# Side-chain swaps in a minibinder against a replication modulator

The target is the negative modulator of initiation of replication from Gammaproteobacteria.

Target sequence: MIRKQSDEVMQKTITKLESLLNSEEFKQENKAVVRFLNILTILYRTNPEGFALATESLQGRTRVYFARDEGTLLMAGNHTKPKQIPDTPYWVITNTNSGRKMLMLEGAMQSMHLPEELIEQVRSYFTAN

Starting binder: QNEEEENEAFIEKVADEIKDILNEYFDKYFGGGSKEAIDAFEEFRDKVIEIVKKILRELLKKQ

In silico complex, binder last:
């Protein structure tokens, strides 16, 4: 795939995310929710504006996945178990199956124009267990 | 009333636990499913939870 965009911000995200995904700590993590939050943290920290747009894109569907406060997520659905994405202003639902977590990450990463190879690497942490 | 609040808290706790179990079961046996499979499972899961909550409310109202 040929990249057509300025890669300055994208390359920062790719580098940071690859470092996370290849770290021993991440590979040893057994809880999908922890893996999920760690990935989301990187997406926000490296590209806050891209992340904001991605969350709006996902929330345009039939469900509310992300919000700037816990209360919105508690009111928007049943049994969502919202958690704050560490060191970010965002909250995310976490009481989902791993396939849903993978779809949320895939959608956000696609909206942020990250390469499919990286998306597949992320996907492997939510579909192989 | 206090009893009604306690009953609803119990029902919500049961619903939470059922949701966790169903999600875990789907992950274990159907992890990596298509978007269509994930959507279908979530619809099934939510219907099961609603039925359980309805039954529990009826039972606790009559105790």
């Amino acid at each position: 795939m040929i990249r057509k965009q300025s890669d300055e911000v994208m390359q920062k995200t790719i580098t940071k995310l690859e470092s996370l995904l290849n770290s021993e700590e991440f590979k040893q993590e057994n809880k999908a929710v922890v893996r999920f939050l760690n990935i989301l943290t990187i997406l926000y920290r490296t590209n806050p504006e891209g992340f904001a747009l991605a969350t709006e894109s996902l929330q345009g569907r039939t469900r509310v996945y992300f919000a700037r406060d816990e209360g919105t997520l508690l009111m928007a659905g049943n049994h969502t178990k919202p958690k704050q994405i560490p060191d970010t202003p965002y909250w995310v639902i976490t009481n989902t199956n791993s396939g849903r977590k993978m779809l949320m990450l895939e959608g956000a990463m696609q909206s942020m124009h990250l390469p499919e190879e990286l998306i597949e690497q992320v996907r492997s942490y939510f579909t192989a267990n | 009333q206090n009893e009604e609040e306690e009953n609803e808290a119990f029902i919500e706790k049961v619903a939470d636990e059922i949701k966790d179990i169903l999600n875990e079961y789907f992950d274990k046996y159907f992890g990596g499913g298509s978007k269509e499979a994930i959507d279908a499972f979530e619809e099934f899961r939510d219907k099961v939870i609603e039925i359980v909550k309805k039954i529990l409310r009826e039972l606790l109202k009559k105790q």

All structures and changes in binding described here were predicted by computation, and none was confirmed by measurement.

## Helix 2 and the target's arginines

The F41L/E42G form of the binder was predicted to grip the target far less tightly than the starting design. On binder helix 2, E42 had formed salt bridges with target R63 and R100 and a hydrogen bond to N97, while F41 only grazed N97. The variant could not be placed reliably on the target. Glycine offers no charge and tends to destabilize helices, making E42G the likelier cause.

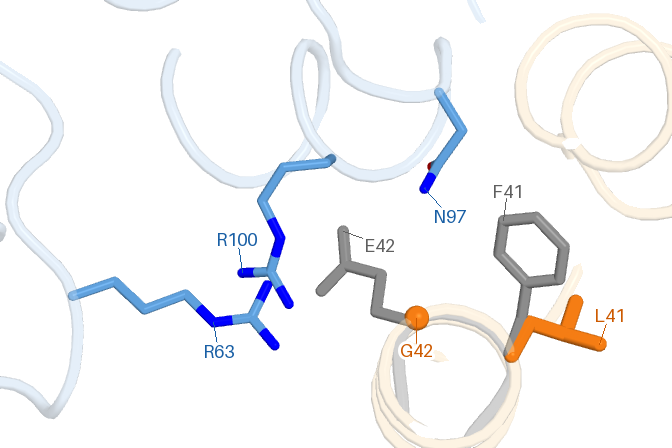
E42G and F41L laid onto the earlier pose near target R63, N97 and R100, with old side chains gray, new ones orange and target residues blue. These views use one predicted model apiece and draw its polar contacts as dashes; the description keeps to bonds found in a majority of the models.

For the N23T/F26N/E42S variant, predicted binding deteriorated sharply, with no dependable pose. On binder helix 1, N23 had hydrogen-bonded to target N95 and rested against T96 and N97, and F26 also lay against N97. Both were replaced along with the E42 charge, so the blame could not be divided.

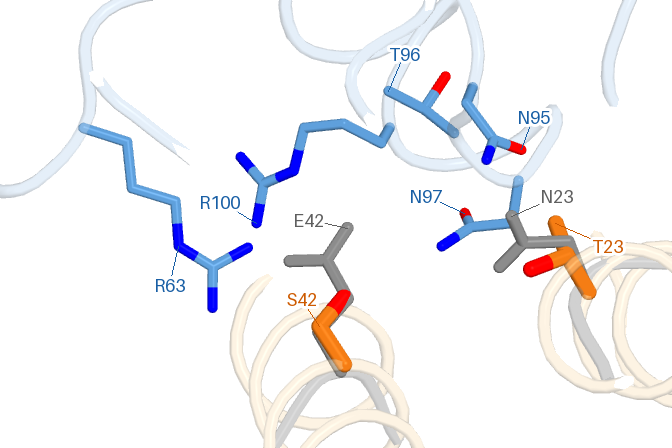
N23T and E42S laid onto the earlier pose near target R63, N95, T96, N97 and R100.

Swapping in I38L/E42A left a much weaker predicted binder, again without a settled position. Binder I38 had nestled against target G99, R100 and L103. Since alanine suits helices, the missing glutamate or the altered shape at 38 seemed more plausible causes than an unstable helix. The starting design remained the best design so far.

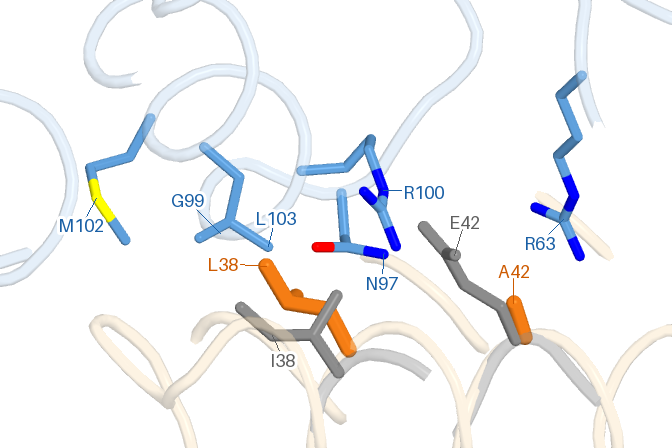
I38L and E42A laid onto the earlier pose near target R63, N97, R100 and L103.

## Helix 1 and the loop around target H79

The A15S/D16E/K53E form was predicted to grip about as tightly as the starting design and was not kept. Binder positions 15 and 16 still leaned on target H79. E16 lacked the hydrogen bond D16 had made to that histidine, but E53 supplied one from helix 2, which may have compensated.

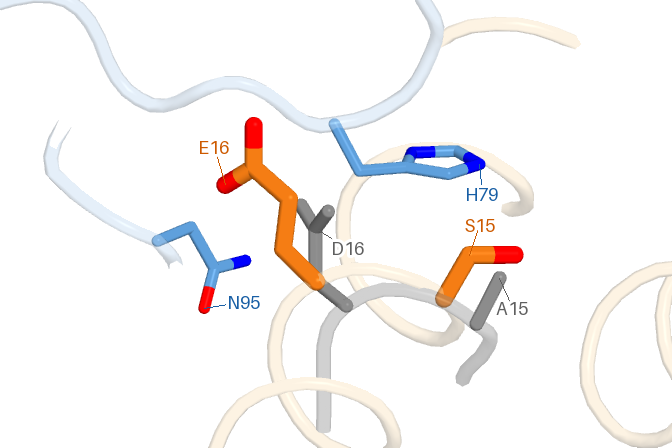
D16E and A15S beside target H79 and N95.

For the K13E variant, predicted binding persisted essentially unchanged. Neither side chain at this helix 1 position made lasting contact with the target, which probably explained why reversing the charge mattered so little. The swap was dropped.

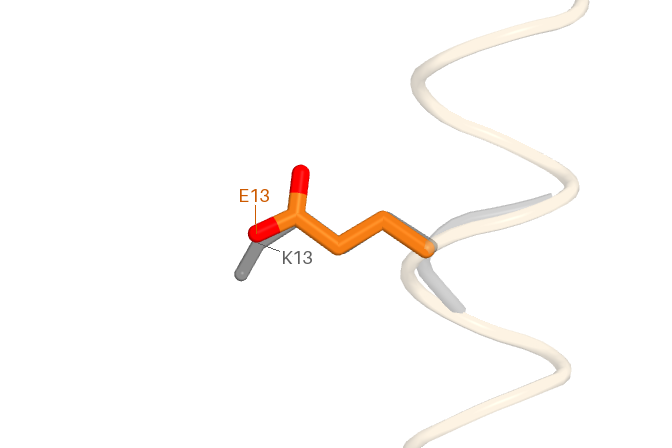
K13E, with no target residue close enough to be drawn.

Swapping in D20H left an equally good predicted binder, also not adopted. Binder D20's salt bridge to target K81 gave way to a faint contact with N95, while binder K53 gained a hydrogen bond to target H79. Either that made up the difference or the aspartate's bridge had been worth little.

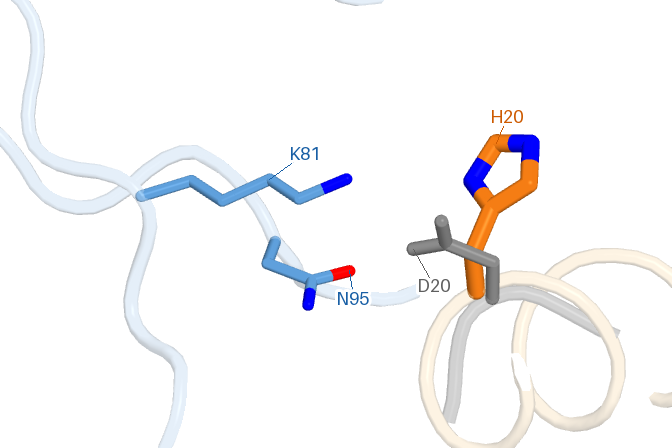
D20H beside target K81 and N95.

The A15Q form was predicted to grip less tightly and was discarded. The glutamine stayed against target H79 and added a hydrogen bond, and binder D16 gained contact with target K81. However, binder N23 lost its hydrogen bond to target N95. A bulkier residue at 15 may have nudged the helix, trading a useful bond for a less useful one.

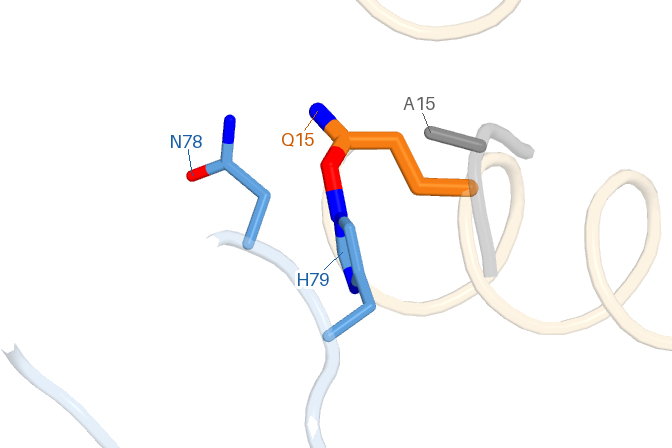
A15Q beside target N78 and H79.

For the E12S/E43K variant, predicted binding improved, making it the best design so far. Serine gave up binder E12's hydrogen bond and most of its contact with target H79, while position 43 had no lasting contact before or after. Binder D16 now met target K81 and bonded through its backbone to N95, and binder K19 settled against H79. The D20 salt bridge and I38's contact with target R100 were lost. The smaller residue at 12 may have let helix 1 reseat, though E43K could also have contributed.

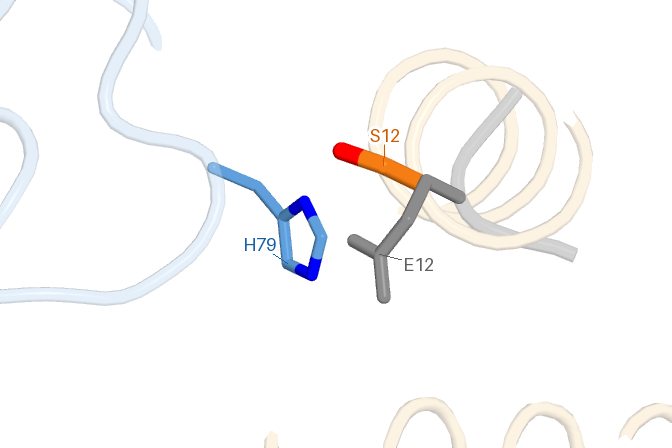
E12S beside target H79.

## Charged positions on both helices

Swapping in D16H/I38Y/E42D left a much weaker predicted binder than the best design so far, and no trustworthy pose emerged. Binder D16 had engaged target H79, K81 and N95, and I38 had fitted against G99 and L103. Aspartate preserved the charge at 42 but might have been too short for the target's arginines. Either new ring could also have caused crowding.

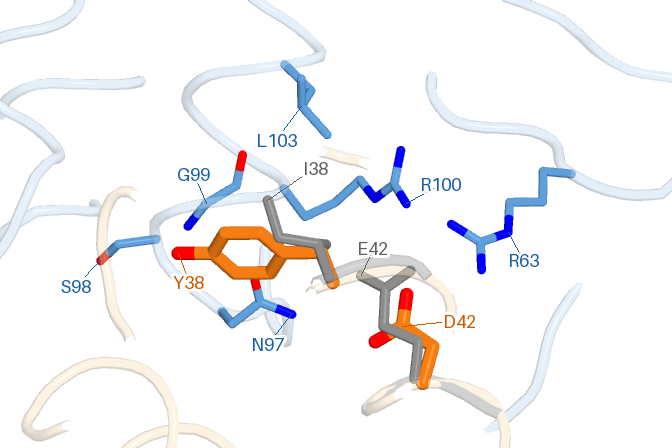
I38Y and E42D laid onto the earlier pose near target R63, N97, G99, R100 and L103.

The D20E form was predicted to grip more tightly and became the best design so far. Binder D20 had by then only skimmed target K81 and N95, whereas glutamate restored the salt bridge to K81. With no accompanying swap, the gain belonged to this position. The extra methylene probably let the acid reach the lysine comfortably.

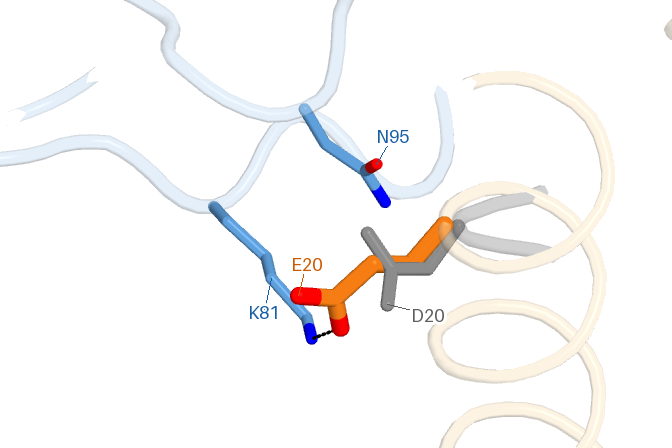
D20E beside target K81 and N95.

For the D39E/R45Q variant, predicted binding improved again, and both helix 2 swaps were carried forward. The contacts explained this poorly. Binder D39's salt bridge to target R100 faded to a slight touch, and Q45 lost R45's marginal contacts with N95 and N97. Binder E20 sat closer against target K81, while K35 came away from L103. Removing a positive charge may have helped, since R45 had lain near target R63 in the starting design.

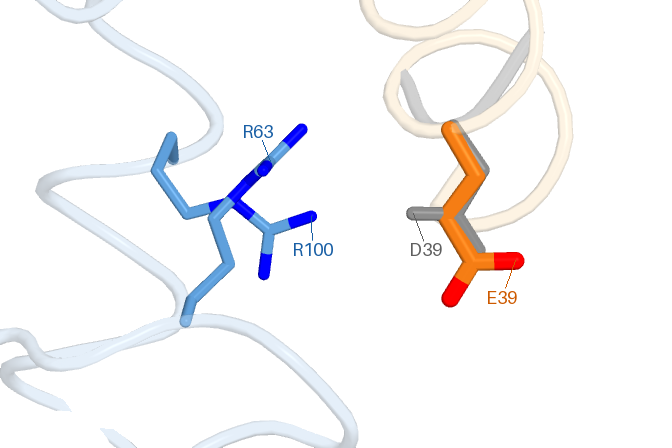
D39E beside target R63 and R100.

## The binder's connecting loop and flanking helices

Swapping in S12H/G31L left the binder about equal to the best design so far in predicted affinity, so neither swap was kept. H12 lay against target H79, which serine had hardly reached. In the binder's loop, L31 met target T127, where glycine had just brushed A128. Binder E42 lost its hydrogen bond to target N97, perhaps cancelling any benefit.

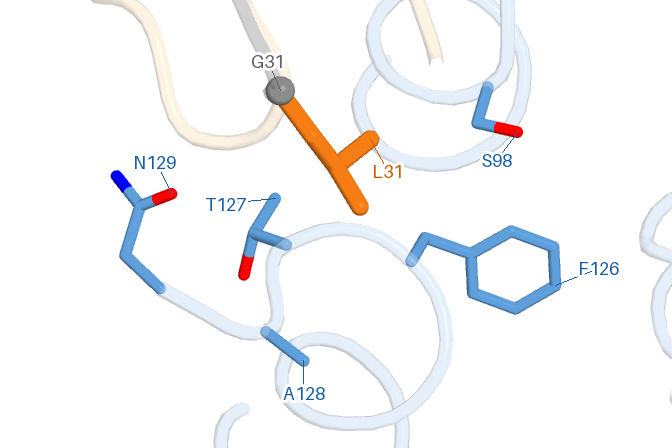
G31L near target S98, F126, T127, A128 and N129.

The A15T/K53T form was predicted to grip less tightly. T15 added a hydrogen bond to target H79, but T53 lost the lysine's bond and packing there. Binder K19 shifted from H79 to bond with the target's N95 backbone, and E42 gained packing against R100. Either the shorter reach at 53 or the extra bulk at 15 could have been responsible.

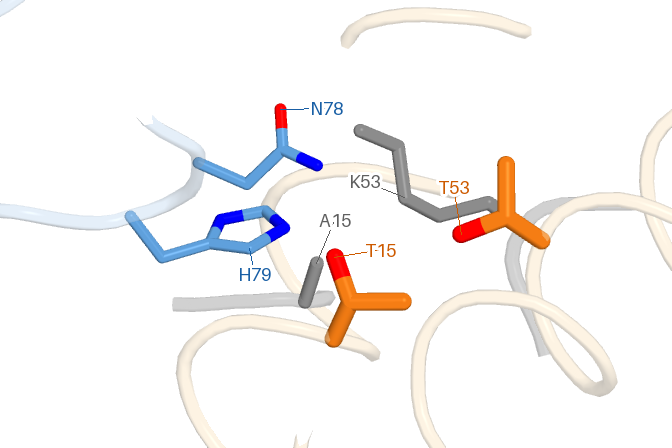
A15T and K53T beside target N78 and H79.

For the E20K/E39R/F41L variant, predicted binding fell steeply, and its placement was uncertain. Binder E20 had paired with target K81, and E39 had lain near R100. Both swaps put positive charges where acids had faced positive target residues, so repulsion was a reasonable explanation. F41L, which altered a minor contact with target N97, could not be judged separately.

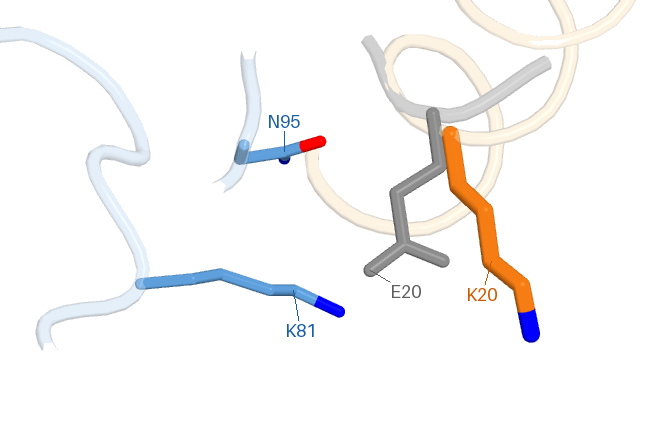
E20K beside target K81 and N95.

## Around target N95 to L103

Swapping in N23T/I49H left a weaker predicted binder. T23 still touched target N97 but lacked the asparagine's hydrogen bonds to N95 and the N97 backbone, and its contact with T96. H49 met target N78, where isoleucine had grazed H79. Binder A15, D16 and K19 lost packing against target H79 or K81, although G31 gained a backbone bond to A128 and K35 returned to L103. Threonine was probably too short to replace the amide's bonding.

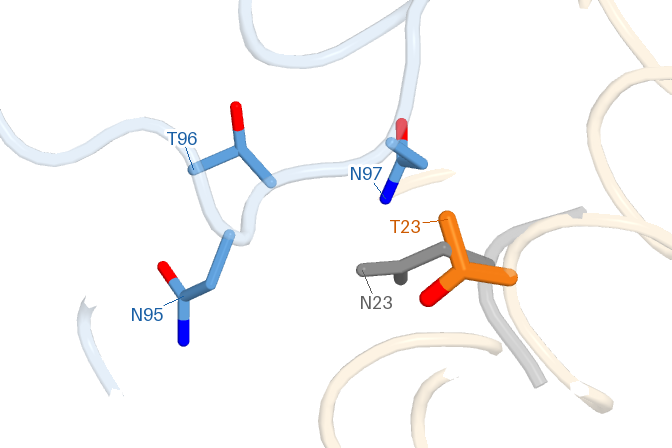
N23T beside target N95, T96 and N97.

The G31W/I38L/E42W form was predicted to grip far less tightly and found no reliable position. Tryptophan at binder position 42 could not reproduce the salt bridge to target R100, and its bulk may have disrupted the contact with N97. I38L also reshaped the surface facing target G99 and L103, and G31W put a large ring in the loop near A128.

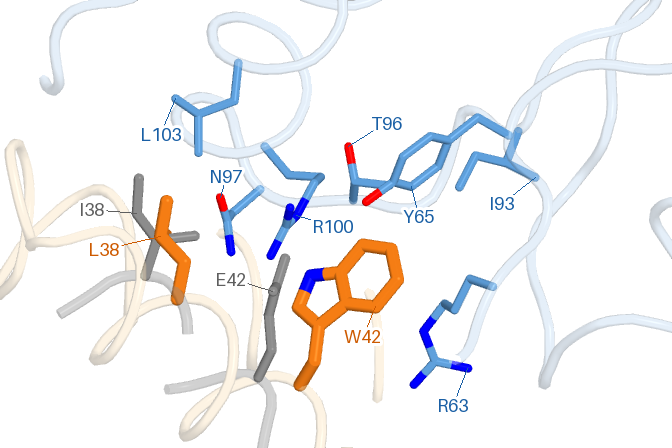
E42W and I38L near target R63, N97, R100 and L103.

For the D16Y/I38Y variant, predicted binding also deteriorated sharply, with no convincing pose even though binder E42 was retained. Tyrosine may have been too large for I38's place against target G99 and L103, for D16's place among H79, K81 and N95, or for both.

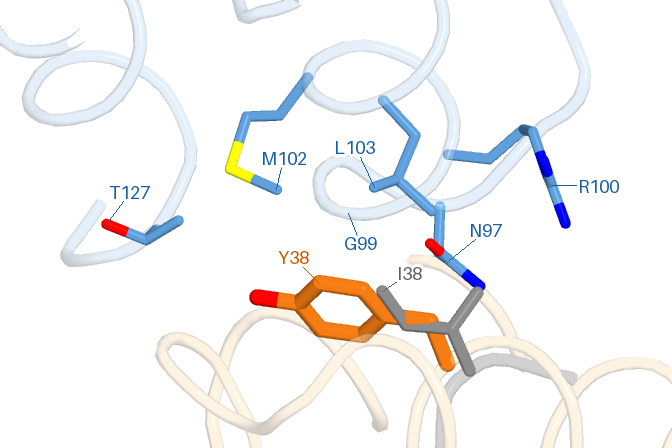
I38Y near target N97, G99, R100, M102, L103 and T127.

Swapping in K19Q/D27S left a much weaker predicted binder. Q19 traded the lysine's bond to the target's N78 backbone for bonds to the H79 backbone and N95. S27 kept a bond to the S98 backbone but lost aspartate's other bond to S98 and its packing on N97 and S98. Binder E20 also lost target K81, and N23 lost its bond to N95. Helix 1 seemed to have loosened more than new contacts from binder K35 and I38 could offset.

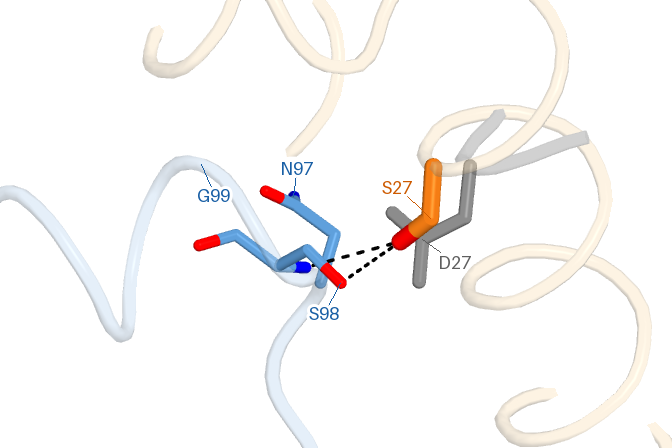
D27S beside target N97, S98 and G99.

## The face toward target H79, K81 and L103

The D16I/K19T/K35Q form was predicted to grip more tightly than the best design so far and replaced it. I16 gave up a hydrogen bond to target H79 but preserved the packing on H79 and K81 and the backbone bond to N95. T19 stayed against H79 and N95 without the lysine's bond to N78, and Q35 settled onto target L103.

Binder S12 now rested on target N78 and bonded to its backbone, and I38 regained R100, while A15 and E20 lost some packing. Isoleucine may have suited the histidine ring and the lysine's hydrocarbon stem, and shedding positive charges may have suited this basic surface. No swap was tested alone.

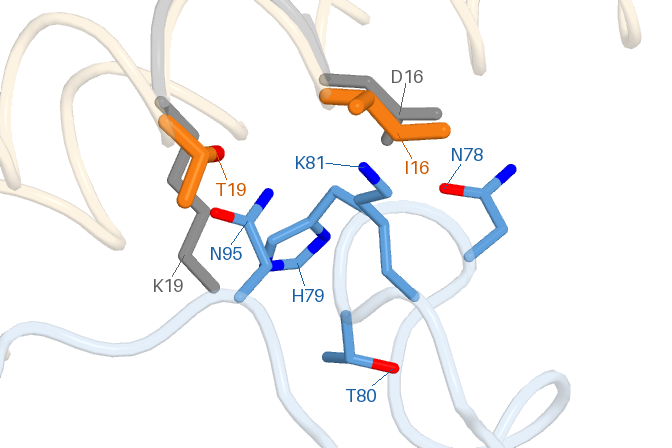
D16I and K19T beside target N78, H79, T80, K81 and N95.

## What this target wants from a binder

The best design overall carried E12S/D16I/K19T/D20E/K35Q/D39E/E43K/R45Q. It had a confidently modelled interface and was predicted to bind far better than the starting design.

Final binder: QNEEEENEAFISKVAIEITEILNEYFDKYFGGGSQEAIEAFEKFQDKVIEIVKKILRELLKKQ

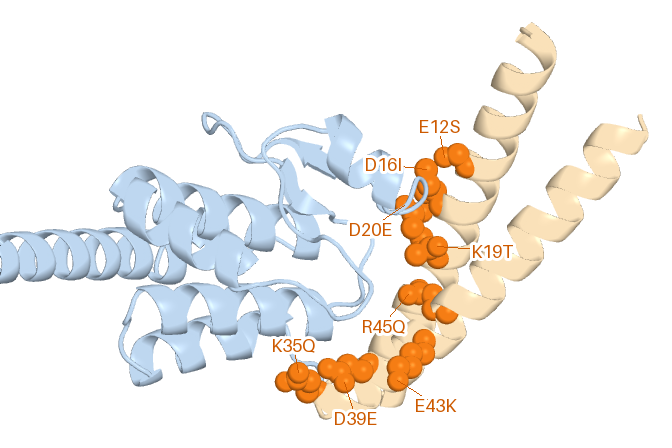
The final complex, with the target pale blue, the binder pale orange and side chains that differ from the start as orange spheres.

The predictions favored acids that reached the target's positive residues. Binder E20 paired with K81, E42 with R63 and R100, and D46 with R63. The case for E20 rested on a single swap. Every variant replacing E42 fared far worse, but each carried other swaps too.

They also favored keeping the binder's polar N23 and D27 along target N95 to S98, with F26 against N97, and the compact, nonpolar I38 against G99, R100 and L103. Q35 added contact with L103. Around target N78, H79 and K81, the preferred combination was small S12 and A15, branched I16 and T19, and I49 and K53 reaching across from helix 2.

The predictions argued against positive charges facing target K81 or R100, aromatic rings at binder positions 16, 38 or 42, and shorter side chains at 23, 27 or 42, though all these came from combined swaps. They also disfavored enlarging position 15 to gain a hydrogen bond with target H79, since both variants that made that bond had weaker predicted binding.